The target is an archaeal GIY-YIG nuclease family protein.

Target sequence: MSEKKQKVERNYFRYTLKRGNKIVYFGITNNLKRRVSEHKQVGLKFTSMSKIGPAVSRQSALNWERSSKKKYKKSHKGELPEYSNR

Starting binder sequence: EEEEEEEDEYTLDEEEAEELEAFLREEFAGEFDEDDLEWFISAVQILFEDGYAMNEEMMRNFAEMFAGEEGAEAVIRMMERAKEFIAEFRARRA

Backbone model:
């Protein structure tokens, strides 16, 4: 037990974008409101954004995003959500 | 009101979401590999966030879309335990 635990900032949110009941994007951000605006600016079409659980560290969010794409493909015939290839 | 957080039956606060994840990880340890377990727990958290936790048809439809037919059964079992855990957790805090 030699590792020194430092307080890791938990200011990242995991989220999905949906169009109706269909997931069209997985993402992470440290600012949900700004990210929604950015998505709208680039023209993504979605009806809602859903936050997933509590805020987490940036590294945890990145790991989740990578893992979620693999798992999504596993249950969707190898496809990613419509906007997730960016 | 001490916290301006919510009135929201479907939304968990940060402590609840964190404790729920720990409970599910321990309760279902050994039944799934770590990647599947993390995936199913994410589905559970989304179900609470979206308000599907109280609608079995919506819950089942989402679970199948998110995790596939096989994964949906796991998510549904986890949701049953999750609802019990959250109810007990909130009752202790009341």
């Amino acid at each position: 037990m030699s590792e020194k635990k430092q307080k890791v900032e938990r200011n990242y949110f995991r989220y999905t974008l949906k169009r109706g009941n269909k997931i069209v994007y997985f993402g992470i951000t440290n600012n949900l409101k700004r990210r929604v605006s950015e998505h709208k600016q680039v023209g993504l079409k979605f009806t809602s954004m859903s936050k997933i659980g509590p805020a987490v560290s940036r590294q945890s969010a990145l790991n989740w995003e990578r893992s979620s794409k693999k798992k999504y493909k596993k249950s969707h015939k190898g496809e990613l959500p419509e906007y997730s290839n960016r | 009101e001490e916290e301006e957080e919510e009135e929201d039956e479907y939304t968990l606060d940060e402590e609840e979401a964190e404790e729920l994840e720990a409970f599910l990880r321990e309760e279902f340890a050994g039944e799934f590999d770590e990647d599947d377990l993390e995936w199913f727990i994410s589905a559970v958290q989304i179900l609470f966030e979206d308000g599907y936790a109280m609608n079995e048809e919506m819950m089942r439809n989402f679970a199948e879309m998110f995790a596939g037919e096989e994964g949906a059964e796991a998510v549904i079992r986890m949701m049953e335990r999750a609802k019990e855990f959250i109810a007990e957790f909130r009752a202790r805090r009341a």

All structures and binding outcomes here are computed predictions, not laboratory measurements.

## Variant 1: Glu4

With proline in place of the binder's Glu4, predicted binding is improved. Neither residue at this loop position keeps contact with the target, so any effect is presumably indirect. Elsewhere, binder Glu38 now rests on target Trp64, and binder Ala67 gains a backbone hydrogen bond to target Ser75. This variant becomes the parent, the design on which further substitutions are made.

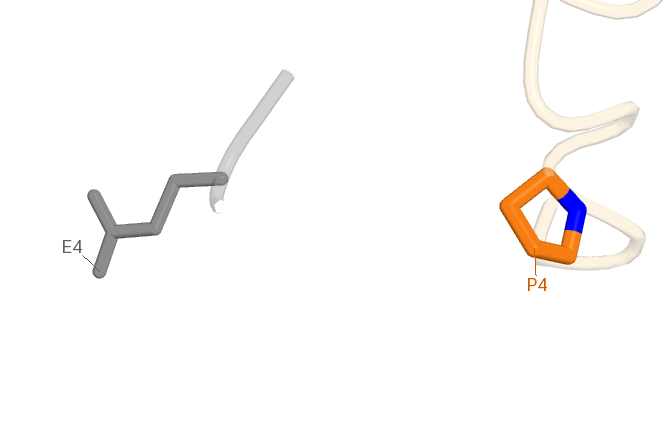
Proline in place of Glu4, with the old side chain gray and the new one orange; target residues, blue in close-ups, are too distant to appear. Throughout, dashed lines are the polar contacts of just the one model drawn; the description keeps to bonds found in a majority of the models.

## Variant 2: Glu18, Asp33, Asp36 and Ala67

Alanine in place of Glu18, asparagine in place of Asp33, tyrosine in place of Asp36 and isoleucine in place of Ala67 rank far worse than the parent. The binder can no longer be placed reliably. Its Glu18 and Asp36 normally form salt bridges with target Arg10 and Lys71, respectively, so lost charge pairing is a plausible cause.

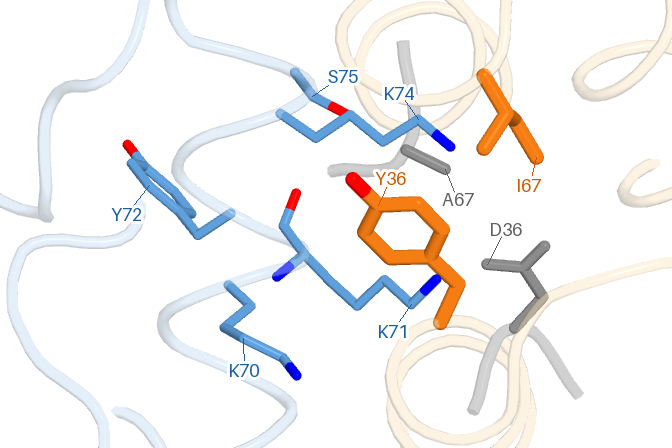
Tyrosine in place of Asp36 and isoleucine in place of Ala67, overlaid on the parent's pose near target Lys71 and Ser75.

## Variant 3: Glu7

Tyrosine in place of Glu7 reduces predicted binding. Neither side chain in this first helix steadily touches the target. Binder Ala67 loses its hydrogen bond to target Ser75, but no local contact explains why.

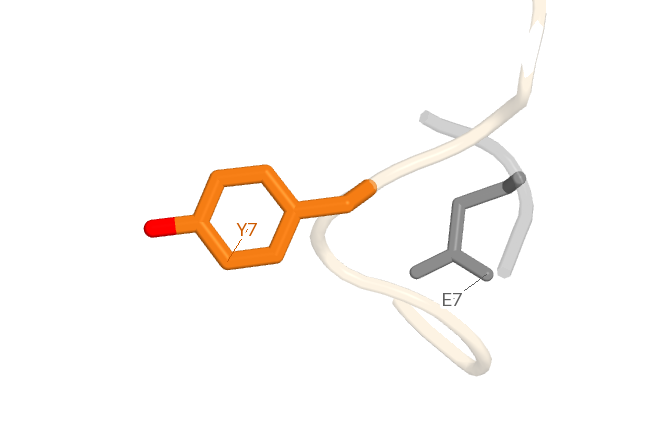
Tyrosine in place of Glu7, with no target residue near enough to draw.

## Variant 4: Glu21

Leucine in place of Glu21 greatly reduces predicted binding, leaving the pose uncertain. In the parent, this second-helix glutamate forms a salt bridge with target Arg14. Leucine offers arginine neither a charge nor a hydrogen bond acceptor, which probably accounts for the loss.

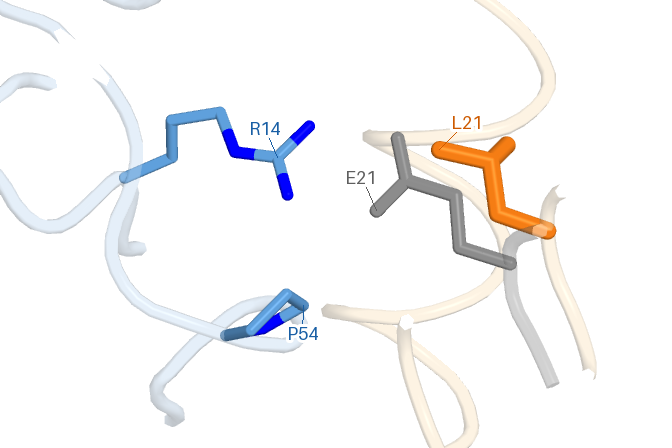
Leucine in place of Glu21, overlaid on the parent's pose beside target Arg14 and Pro54.

## Variant 5: Ser42 and Phe66

With aspartate in place of Ser42 and leucine in place of Phe66, the design ranks far worse and has no dependable pose. The parent's Ser42 hydrogen bonds to target Trp64, and its Phe66 lies against target Ile23. A charge beside the tryptophan ring could be costly, as could a smaller hydrophobic side chain.

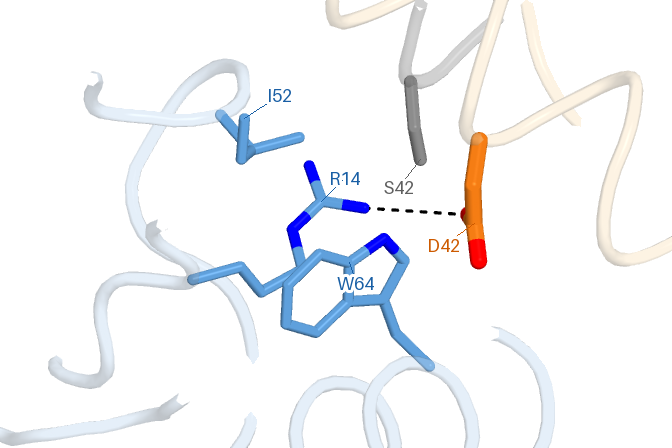
Aspartate in place of Ser42, with target Arg14, Ile52 and Trp64.

## Variant 6: Trp39 and Gln45

Tyrosine in place of Trp39 and phenylalanine in place of Gln45 improve predicted binding. Both sit in the binder's third helix and keep their predecessors' partners: target Ser68, Lys71 and Tyr72 for the tyrosine, and target Ile52 and Gly53 for the phenylalanine. A nonpolar ring may suit the latter patch better than an amide, though neither substitution is tested alone.

Binder Ile46 and Phe66 also gain packing with target Ser50 and Phe26, respectively. Meanwhile, binder Met65 leaves target Ile23, and hydrogen bonds to target Ser50 and Ser75 disappear. Tyr39 and Phe45 join Pro4 in the new parent.

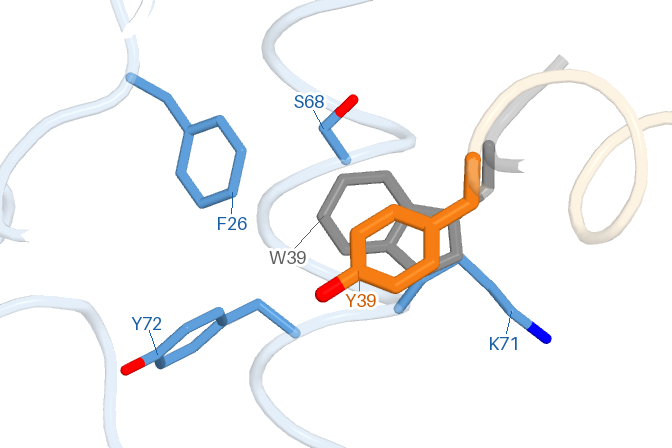
Tyrosine in place of Trp39, with target Phe26, Ser68, Lys71 and Tyr72.

## Variant 7: Phe62

Threonine in place of Phe62 ranks worse. From the fourth helix, the phenylalanine ring covers target Lys18, Asn21 and Ile23, whereas threonine, apparently too short, makes no lasting contact. Other contacts rearrange: binder Asp50 regains its hydrogen bond to target Ser50, for example, but binder Tyr39 parts from target Tyr72.

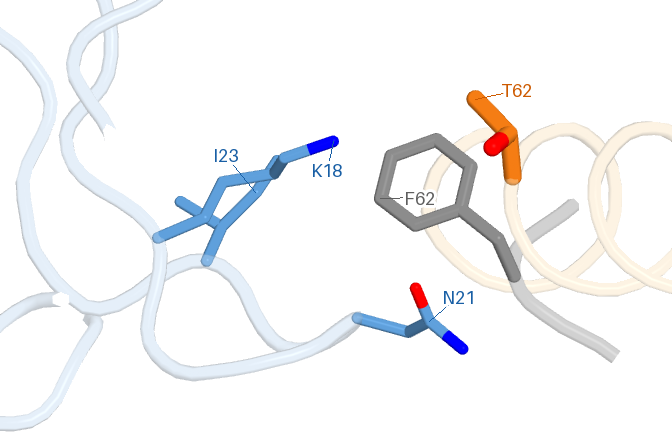
Threonine in place of Phe62, with target Lys18, Asn21 and Ile23.

## Variant 8: Tyr39

With glutamine in place of Tyr39, predicted binding is sharply reduced, and no clear pose emerges. Tryptophan and tyrosine both fit against target Ser68, Lys71 and Tyr72. This helical surface therefore seems to favor a broad aromatic face, which flexible, polar glutamine lacks.

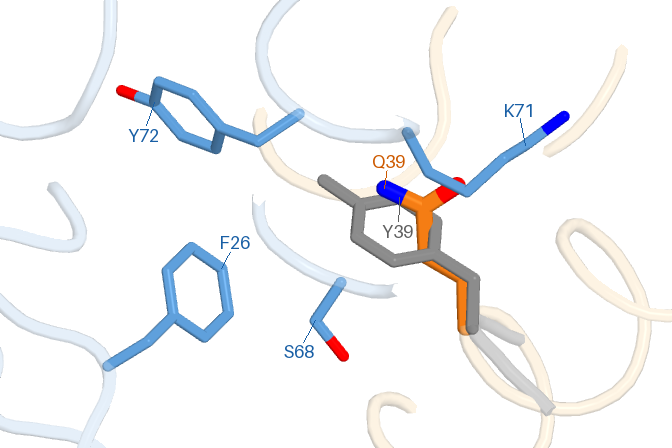
Glutamine in place of Tyr39, overlaid on the parent's pose near target Ser68, Lys71 and Tyr72.

## Variant 9: Glu18, Asp36, Ile46 and Asp50

This variant has aspartate in place of Glu18, glutamate in place of both Asp36 and Asp50, and valine in place of Ile46. It ranks far worse, with its placement unresolved. The original acids pair with target Arg10, Lys71 and Lys18, while the isoleucine touches target Thr16, Lys18, Ser50 and Ile52. Every charge is preserved, which suggests that side chain length matters at one or more of these sites.

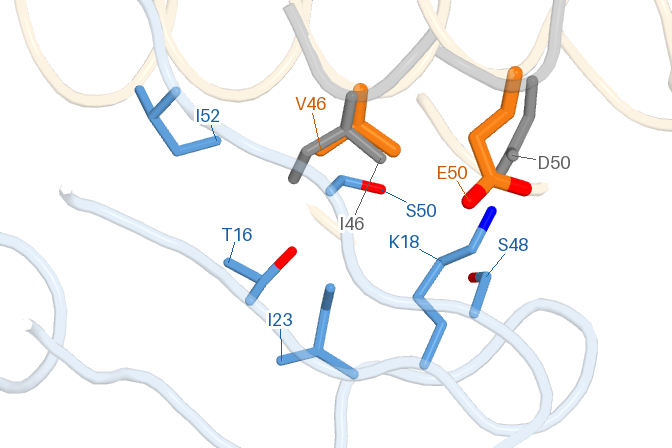
Valine in place of Ile46 and glutamate in place of Asp50, overlaid on the parent's pose near target Thr16, Lys18, Ser50 and Ile52.

## Variant 10: Phe62 and Phe66

Valine in place of Phe62 and leucine in place of Phe66 strongly reduce predicted binding and leave the pose in doubt. Together, the parent's rings span target Lys18, Asn21, Ile23 and Phe26. The replacements remain hydrophobic but may be too small to cover that surface.

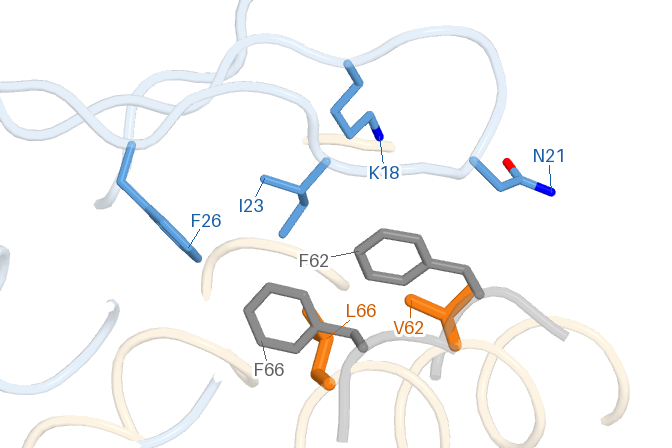
Valine in place of Phe62 and leucine in place of Phe66, with target Lys18, Asn21, Ile23 and Phe26.

## Variant 11: Glu14, Asp35, Tyr39 and Glu49

Proline in place of Glu14, glutamine in place of Asp35, serine in place of Tyr39 and methionine in place of Glu49 rank far worse. No reliable complex is predicted. The parent's Glu14 pairs with target Lys51, rests on target Pro54 and hydrogen bonds to the backbone of target Ala55. Proline cannot make those polar contacts, but losing the tyrosine ring could also explain the result.

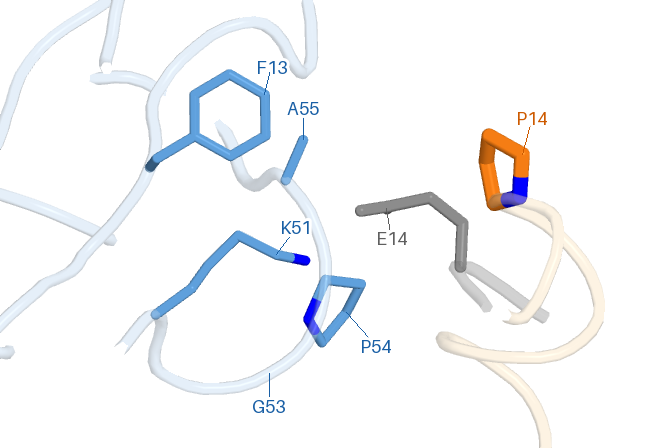
Proline in place of Glu14, overlaid on the parent's pose near target Lys51, Pro54 and Ala55.

## Variant 12: Tyr39, Ile46, Phe62 and Ala67

With histidine in place of Tyr39, leucine in place of Ile46, and valine in place of both Phe62 and Ala67, predicted binding is greatly reduced. Binder His39 misses target Tyr72, binder Leu46 keeps only target Ile52, and binder Val62 keeps only target Asn21. Binder Val67, like alanine, just grazes target Ser75. The thinner packing likely outweighs gains elsewhere, such as binder Phe45 reaching target Pro54.

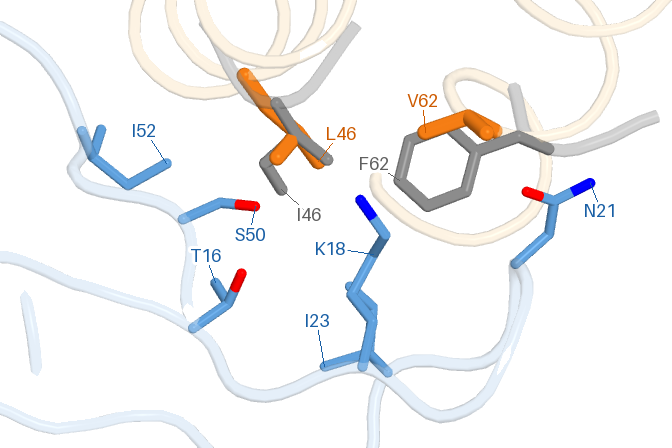
Leucine in place of Ile46 and valine in place of Phe62, with target Thr16, Lys18, Asn21, Ile23, Ser50 and Ile52.

## Variant 13: Glu14 and Phe66

Aspartate in place of Glu14 and leucine in place of Phe66 rank far worse, with no trustworthy pose. The shorter acid may not reach target Lys51 and Ala55, and leucine may cover target Ile23 and Phe26 poorly. This leucine also appears in variants 5 and 10, but never alone, so its share is unknown.

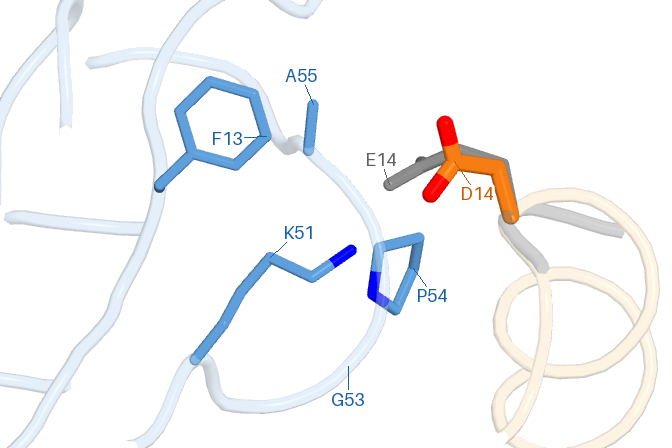
Aspartate in place of Glu14, with target Lys51, Pro54 and Ala55.

## Variant 14: Glu14 and Asp35

Putting leucine in place of Glu14 and asparagine in place of Asp35 sharply reduces predicted binding, and the binder's position becomes unclear. Asparagine could in principle keep the aspartate's hydrogen bond to target Ser67, but leucine cannot form a salt bridge with target Lys51. Either lost charge may contribute.

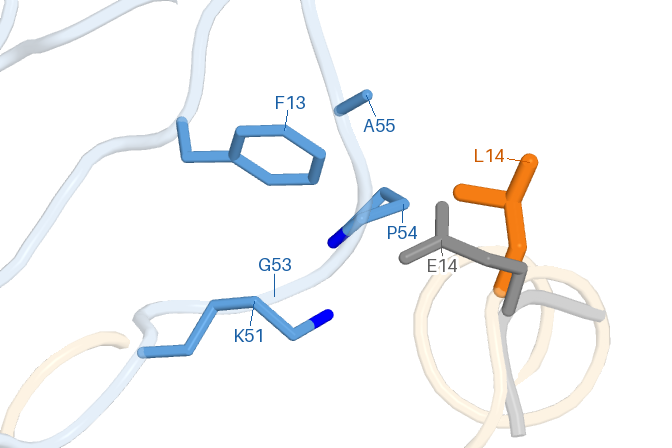
Leucine in place of Glu14, overlaid on the parent's pose near target Lys51, Pro54 and Ala55.

## Variant 15: Ala17, Ser42, Ile46 and Glu49

Glycine in place of Ala17, threonine in place of Ser42, methionine in place of Ile46 and glutamine in place of Glu49 rank far worse. Without a credible pose, the reasons are tentative. Glycine removes the methyl group that meets target Gly53 and Pro54 and tends to loosen helices, while flexible methionine may fit the target's strands less snugly than isoleucine.

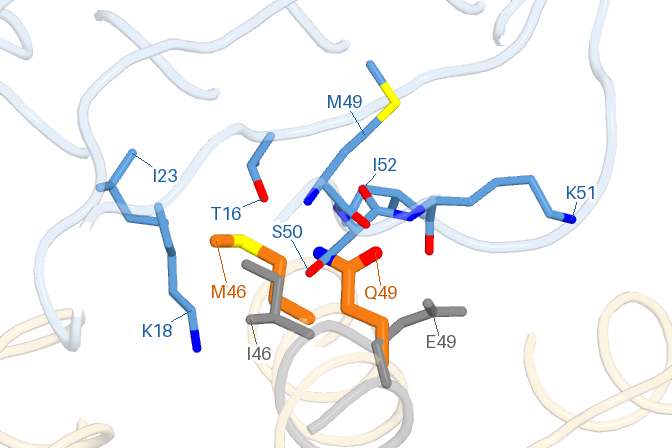
Methionine in place of Ile46 and glutamine in place of Glu49, overlaid on the parent's pose near target Thr16, Lys18, Ser50 and Ile52.

## Variant 16: Glu7, Glu38, Ser42 and Gly71

Tyrosine in place of Glu7, methionine in place of Glu38, threonine in place of Ser42 and glutamate in place of Gly71 rank better, and all are kept. Binder Thr42 retains the hydrogen bond to target Trp64 and adds packing against target Ile52, plausibly through its extra methyl group. Binder Met38 lies on target Trp64 as glutamate does in the parent, but offers the ring an uncharged partner. In the fifth helix, where glycine has no steady contact, binder Glu71 forms a salt bridge with target Lys71.

Binder Ile46 loses contact with target Ser50, and binder Tyr7, unfavorable alone in variant 3, still has no regular partner. No single substitution can take the credit.

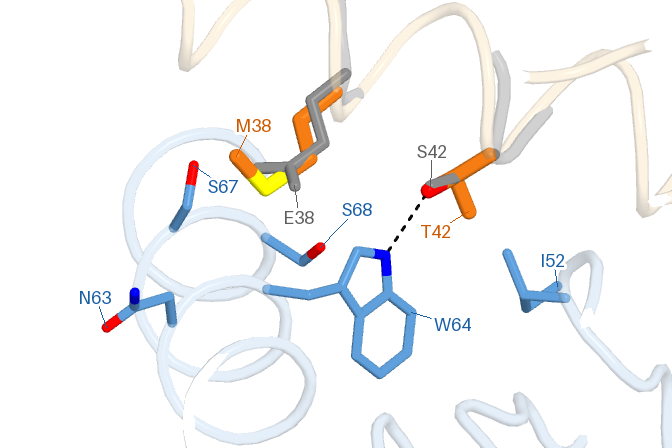
Threonine in place of Ser42 and methionine in place of Glu38, near target Ile52 and Trp64.

## The resulting design

Variant 16 is the best overall and ranks far better than the start, with a confidently predicted interface. It carries Pro4, Tyr7, Met38, Tyr39, Thr42, Phe45 and Glu71.

Final binder sequence: EEEPEEYDEYTLDEEEAEELEAFLREEFAGEFDEDDLMYFITAVFILFEDGYAMNEEMMRNFAEMFAGEEEAEAVIRMMERAKEFIAEFRARRA

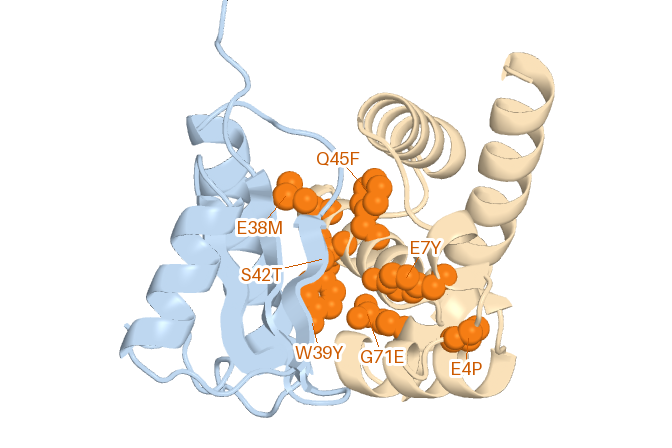
The whole final complex, with the target pale blue, the binder pale orange and side chains that differ from the start as orange spheres.

## What this target wants

The predictions favor a hydrophobic center on the binder's third and fourth helices. Single substitutions support aromatic rings at position 39, against target Ser68, Lys71 and Tyr72, and at 62, against target Asn21 and Ile23. Combined substitutions suggest, less firmly, phenylalanine at 45 and 66, isoleucine at 46, and methionine at 38 with a small hydroxyl side chain at 42 beside target Trp64.

Around this center, the predictions favor acids facing the target's basic residues. Binder Glu21 opposite target Arg14 is the clearest case. The best design also pairs its Glu14 with target Lys51, its Glu18 with target Arg10, its Asp35 with target Lys70, its Asp50 with target Lys18, and its Asp36 and Glu71 with target Lys71.

The changes to avoid, on these predictions, are trading interface rings for small or polar side chains and neutralizing the paired acids. Even swaps between aspartate and glutamate, or among aliphatic residues at position 46, deserve caution, since every variant containing them ranks far worse.